Side-chain recognition between a minibinder and SufE

The target was the Fe-S cluster assembly protein SufE from Chromatiales: MSDPKAAIAELNEEFAFFDDWTDRYQYIIDMGKQLPAFPADKQDDAHKFHGCQSQVWFDYAWDGDRLMLQGTSDATIVKGLIALLFRVYNGQTAEDILATDPELLDTLGLKAHLSANRATGLVGMIQKIRSIAAESGH

The starting design was an 88-residue minibinder: GPPRKIRLLFVAFYINDEGERVIYVGSADIIADVDPDKVEALAANPGDPVTDPAYIKVQELILKFIAKAEKKYPGRKLRVEVIAWRIQ

The site on SufE comprised a helical stretch from Trp21 to Lys33, the segment from Thr72 to Lys79, and a patch from Ala112 to Arg118. The binder faced it with three strands and a helix. All structures and changes in binding described here came from a computational assessment of predicted interfaces, and none was measured. Each round introduced substitutions into the working design, the highest-ranked binder up to that point.

Round 1. Ile23Gln replaced a residue on the binder's second strand that lay against target Ile29, Lys33 and Thr76. The variant ranked far worse and was dropped. It could not be placed reliably on SufE, possibly because a long polar side chain suited this largely nonpolar contact poorly.

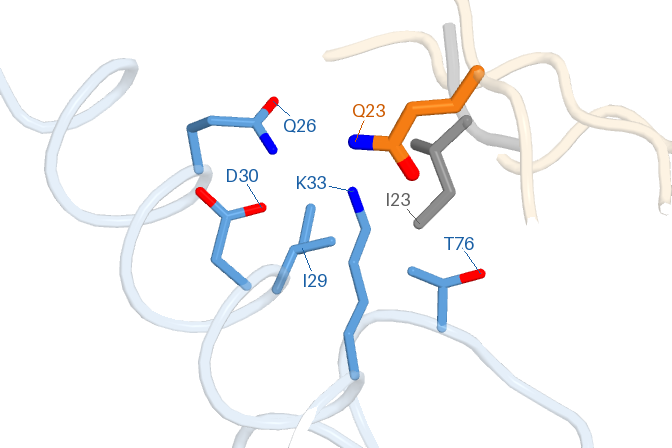
Ile23Gln near target Ile29, Lys33 and Thr76, with the old side chain in gray, the new one in orange and target residues in blue. In every panel, a dashed line is a polar contact in that particular model; some don't hold up in repeat predictions, and the text doesn't count them.

Round 2. Ser27Pro altered a second-strand residue that grazed target Thr22, while Arg79Lys altered a third-strand residue that formed a salt bridge with target Asp74 and hydrogen-bonded to its backbone. The pair ranked lower and was not kept. In a shifted pose, the proline met target Thr22 and Gln26, the lysine found no steady partner, and binder Val11 left target Thr76 and Ile77. Strand distortion or the lost salt bridge could have been responsible.

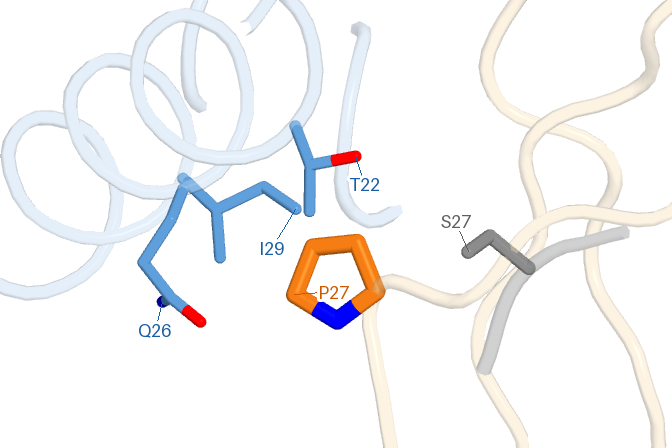
Ser27Pro near target Thr22, Gln26 and Ile29, with the old binder superimposed on the new pose.

Round 3. Arg21Ser and Glu81Met came together. On the second strand, Arg21 had hydrogen-bonded to target Thr76 and the Ser73 backbone. On the third, Glu81 had rested against target Ala75 and Thr76, bonding to Thr76 and to the backbone there and at Ile77. This variant underperformed severely in silico and was discarded. No dependable pose emerged, perhaps because polar anchoring was lost, although the two effects could not be separated.

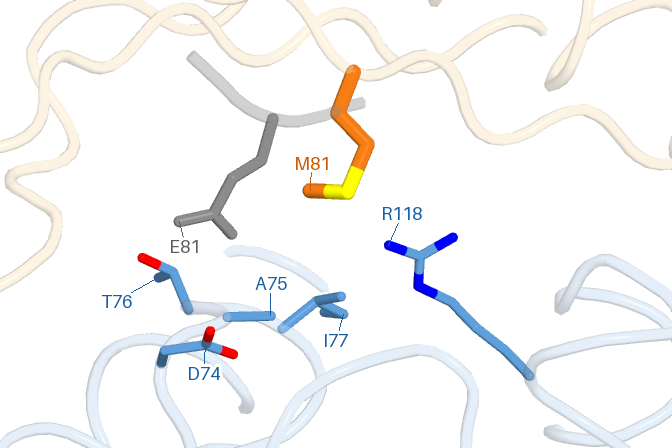
Glu81Met beside target Ala75, Thr76 and Ile77.

Round 4. Arg21Lys alone changed the arginine that bonded to target Ser73 and Thr76, close to the positive charge of target Lys79. It ranked far lower, leaving the working design unchanged. The binder's placement became uncertain. Lysine may have preserved the charge repulsion without the compensating hydrogen bonds of a guanidinium group.

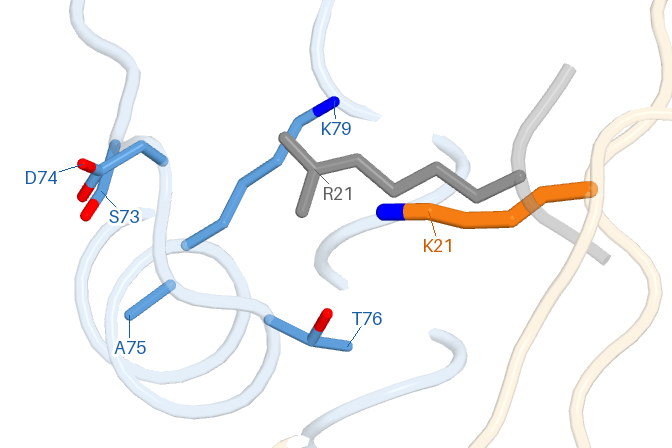
Arg21Lys beside target Ser73, Thr76 and Lys79.

Round 5. Val82Ala shortened a third-strand residue whose backbone hydrogen-bonded to target Arg118. The variant ranked better and became the working design. That bond persisted, while binder Arg7 lost its salt bridge to target Asp20, so the contacts did not explain the gain. A smaller side chain may have let the strand settle more easily.

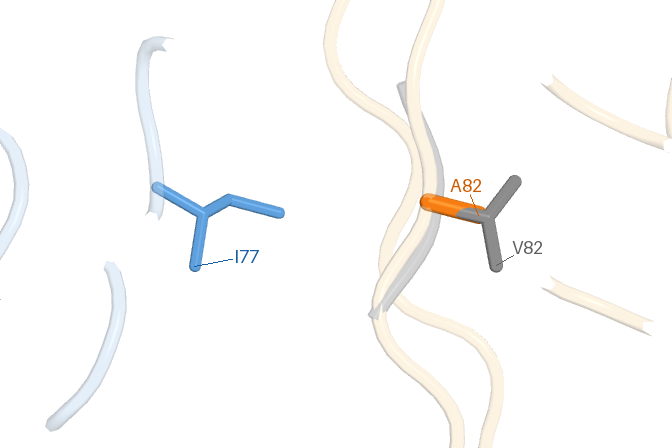
Val82Ala with target Ile77.

Round 6. Asp37Pro changed a residue in the binder's helix that hydrogen-bonded to target Ser115 and the Asn117 backbone. The result ranked far worse and was set aside. No trustworthy complex was predicted. Proline, which lacks an amide hydrogen and a polar side chain, could have disturbed both the helix and its bonds to SufE.

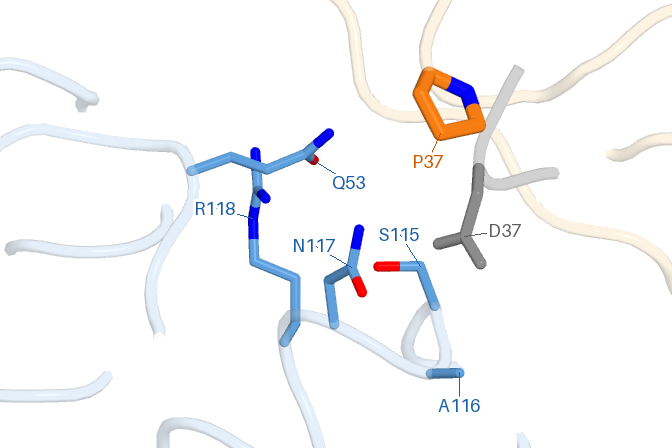
Asp37Pro near target Ser115, Ala116 and Asn117.

Round 7. Ala82Tyr put an aromatic ring at the position whose backbone bonded to target Arg118. Tyrosine ranked far below alanine, which stayed. The variant had no well-defined pose, and the likeliest inference was that the ring crowded its surroundings.

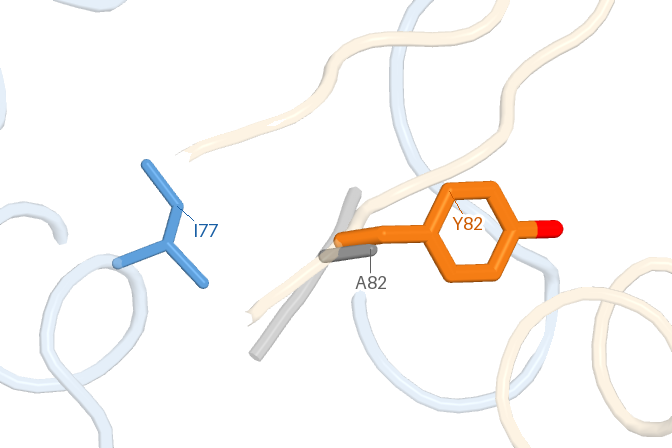
Ala82Tyr with target Ile77.

Round 8. Glu81Arg reversed the charge of a residue nestled against target Ala75, Thr76 and Ile77. It underperformed the working design by a wide margin in silico and was rejected. No reliable arrangement was found. A carboxylate can accept hydrogen bonds from the backbone amides of target Thr76 and Ile77, a role that the longer, hydrogen-donating arginine probably could not fill.

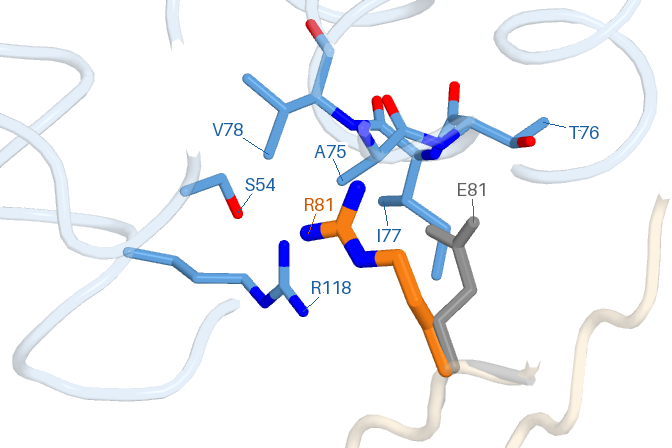
Glu81Arg near target Ala75, Thr76, Ile77 and Arg118, with the variant superimposed on the earlier pose.

Round 9. Leu9Phe enlarged a first-strand residue touching target Tyr25, and Val25Thr introduced a hydroxyl at a second-strand position that only brushed target Gln26 and Ile29. Together they ranked far higher, and both were carried forward. The phenylalanine spread across target Thr22, Tyr25 and Ile29, while the threonine hydrogen-bonded to target Gln26. Broader packing and a polar partner for the glutamine plausibly suited this helix, but neither substitution was tested alone.

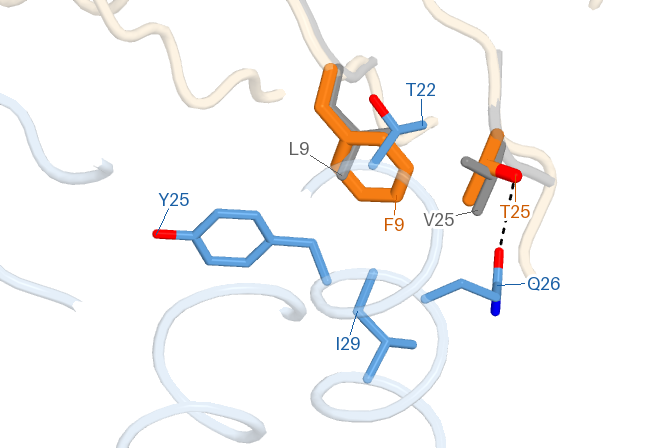
Leu9Phe and Val25Thr facing target Thr22, Tyr25, Gln26 and Ile29.

Round 10. Ile83Ala trimmed a third-strand side chain that contacted target Tyr25, Ile77 and Arg118. The variant outperformed the working design in silico and replaced it. Alanine reached only target Tyr25, but binder Asp37 gained a hydrogen bond to target Asn117, and binder Trp85 now touched target Thr22. Although some packing was lost elsewhere, removing bulk may have allowed the surfaces to fit more comfortably.

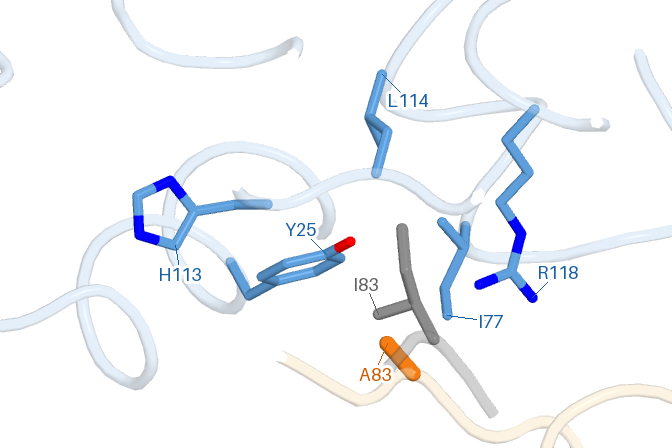
Ile83Ala among target Tyr25, Ile77 and Arg118.

Round 11. Arg21Glu reversed the charge near target Lys79, where the arginine now bonded to target Thr76 and the backbones of Ser73 and Asp74. The ranking hardly moved, and arginine was retained. Glutamate formed a salt bridge with target Lys79 and a backbone hydrogen bond to target Lys33. These gains may have been offset by the loss of arginine's bonds and of packing by binder Val11 and Ile23 against target Thr76.

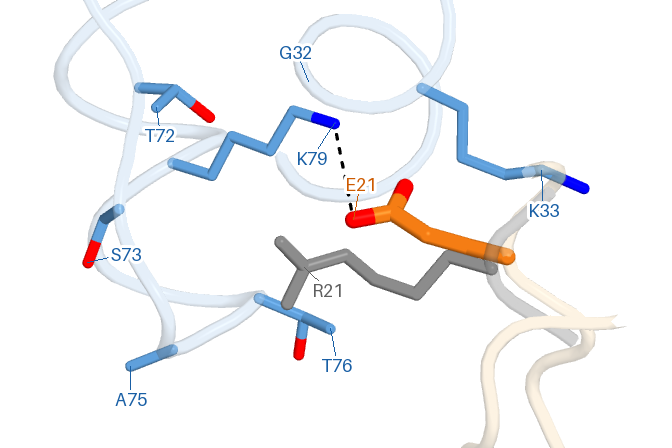
Arg21Glu near target Lys33, Thr76 and Lys79.

Round 12. Phe9Ile removed the ring covering target Thr22, Tyr25 and Ile29, and Glu81Lys removed the carboxylate bonded to the backbone of target Thr76 and Ile77. The combination ranked far worse and went no further. The binder adopted a different pose, with the isoleucine against target Glu14, Phe17, Phe18 and Tyr27 and the lysine against Phe17. Charge reversal was a plausible cause given round 8, though losing the ring may also have mattered.

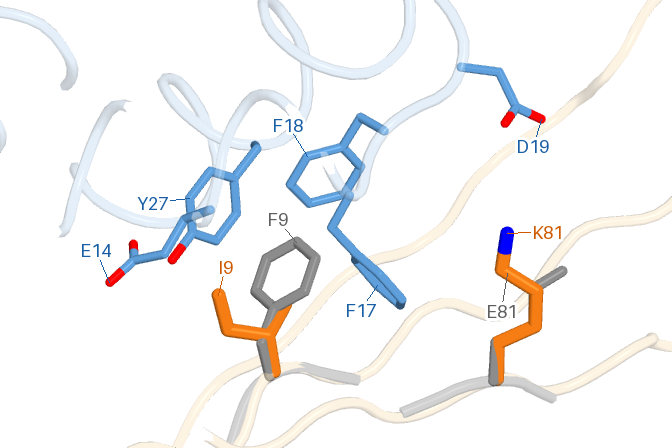
Phe9Ile and Glu81Lys near target Glu14, Phe17, Phe18 and Tyr27, with the old binder superimposed on the new pose.

Round 13. Arg21Thr put a short, neutral residue in place of the arginine that reached target Ser73, Asp74 and Thr76. It ranked about level with the working design and was not adopted. Threonine merely skimmed target Lys33 and Thr76, while binder Glu81 gained a hydrogen bond to the latter. Relief of repulsion from target Lys79 may have balanced the missing contacts.

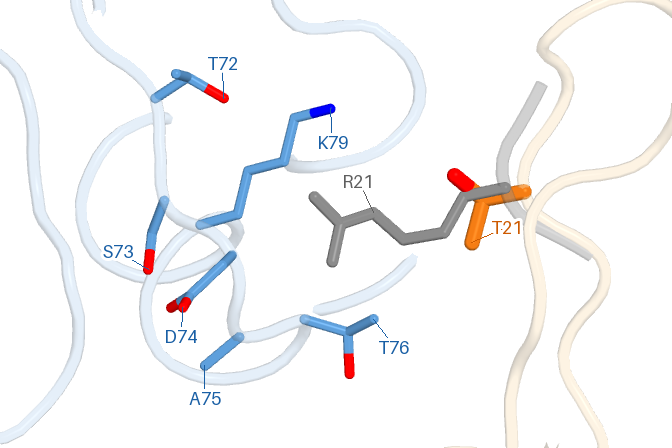
Arg21Thr near target Ser73, Asp74, Thr76 and Lys79.

Round 14. Ile23Thr changed the side chain lying across target Ile29, Lys33 and Thr76. The two designs ranked much alike, so isoleucine remained. Threonine touched and hydrogen-bonded to target Lys33, and binder Val11 exchanged contact with target Thr76 for Ile29. Its compact, branched shape may explain why threonine was tolerated, although glutamine had been tried in an earlier working design.

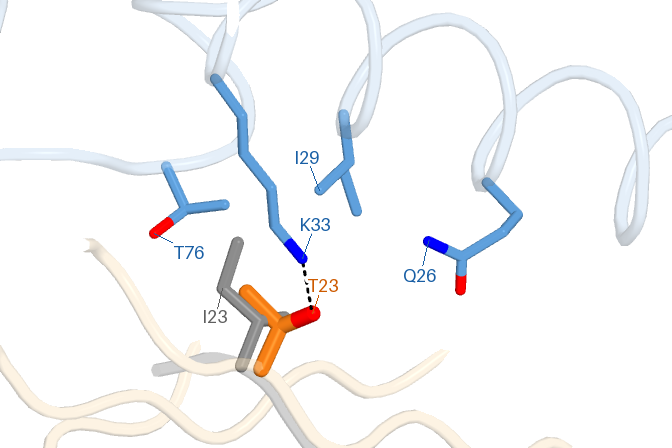
Ile23Thr beside target Ile29, Lys33 and Thr76.

Round 15. Ala82Gly removed the methyl group from the residue whose backbone bonded to target Arg118. No appreciable change in rank followed, and alanine was kept. The bond survived, suggesting that this position contributed through its main chain and needed little side-chain volume.

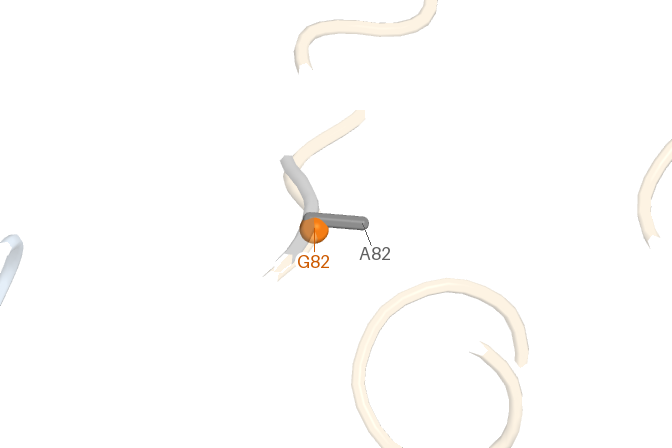
Ala82Gly, with no target residue near enough to be drawn.

Round 16. Trp85Leu replaced a third-strand indole that contacted target Trp21, Thr22, Tyr25 and His113. Leucine ranked far lower and was not retained. It still touched all of these except Thr22, but probably could not match the broad, flat surface that tryptophan offered to the surrounding aromatic rings.

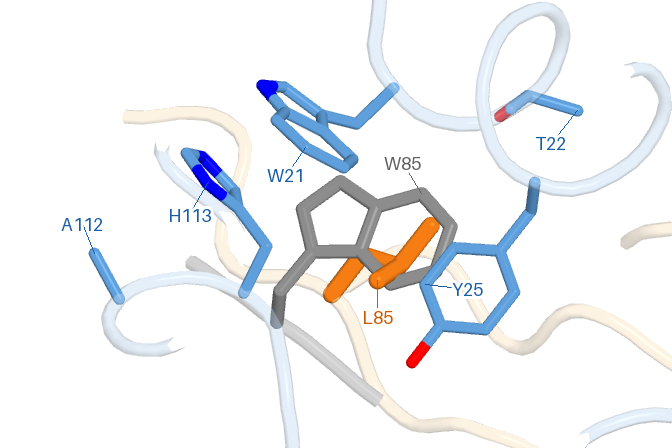
Trp85Leu among target Trp21, Thr22, Tyr25 and His113.

Round 17. Asp37Gln lengthened and neutralized the helix residue that hydrogen-bonded to target Ser115 and Asn117. The variant ranked about the same, and aspartate stayed. Glutamine lost the Ser115 bond but maintained those to Asn117, implying that hydrogen bonding mattered more here than negative charge.

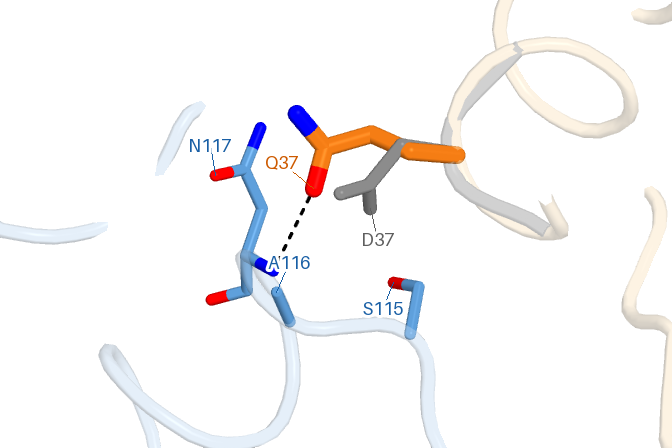
Asp37Gln beside target Ser115, Ala116 and Asn117.

The best design overall was that of round 10, which carried Leu9Phe, Val25Thr, Val82Ala and Ile83Ala. It ranked far better than the start, and its interface was predicted with confidence.

Its sequence was: GPPRKIRLFFVAFYINDEGERVIYTGSADIIADVDPDKVEALAANPGDPVTDPAYIKVQELILKFIAKAEKKYPGRKLRVEAAAWRIQ

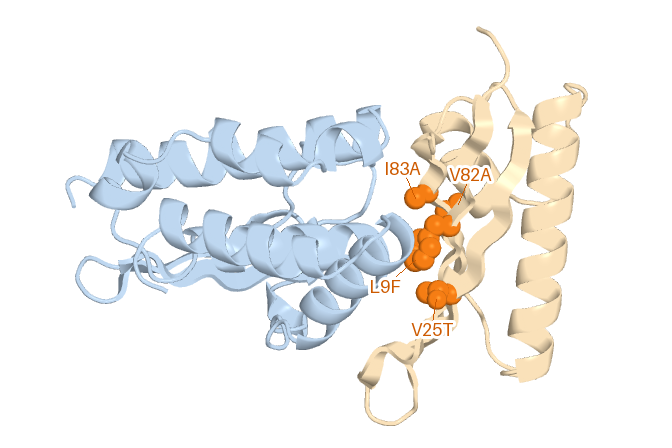
The final complex, with SufE in pale blue, the binder in pale orange and side chains that differ from the start as orange spheres.

Along the SufE helix bearing Trp21 and Tyr25, the predictions favored broad aromatic cover from binder Trp85 and Phe9, the latter introduced together with Thr25 as a partner for target Gln26. A branched isoleucine or threonine suited binder position 23. Small residues were preferred within the third strand: alanine or glycine at 82 and alanine at 83.

Among polar contacts, the predictions favored binder Glu81 against the backbone of target Thr76 and Ile77, aspartate or glutamine at binder position 37 facing target Asn117, and, less certainly, binder Arg79 beside target Asp74. Binder position 21 accepted arginine, glutamate or threonine in the final setting. The binder residues to avoid for predicted affinity were lysine at 21, glutamine at 23, proline at 37, a positive charge at 81, a bulky ring at 82 and leucine at 85.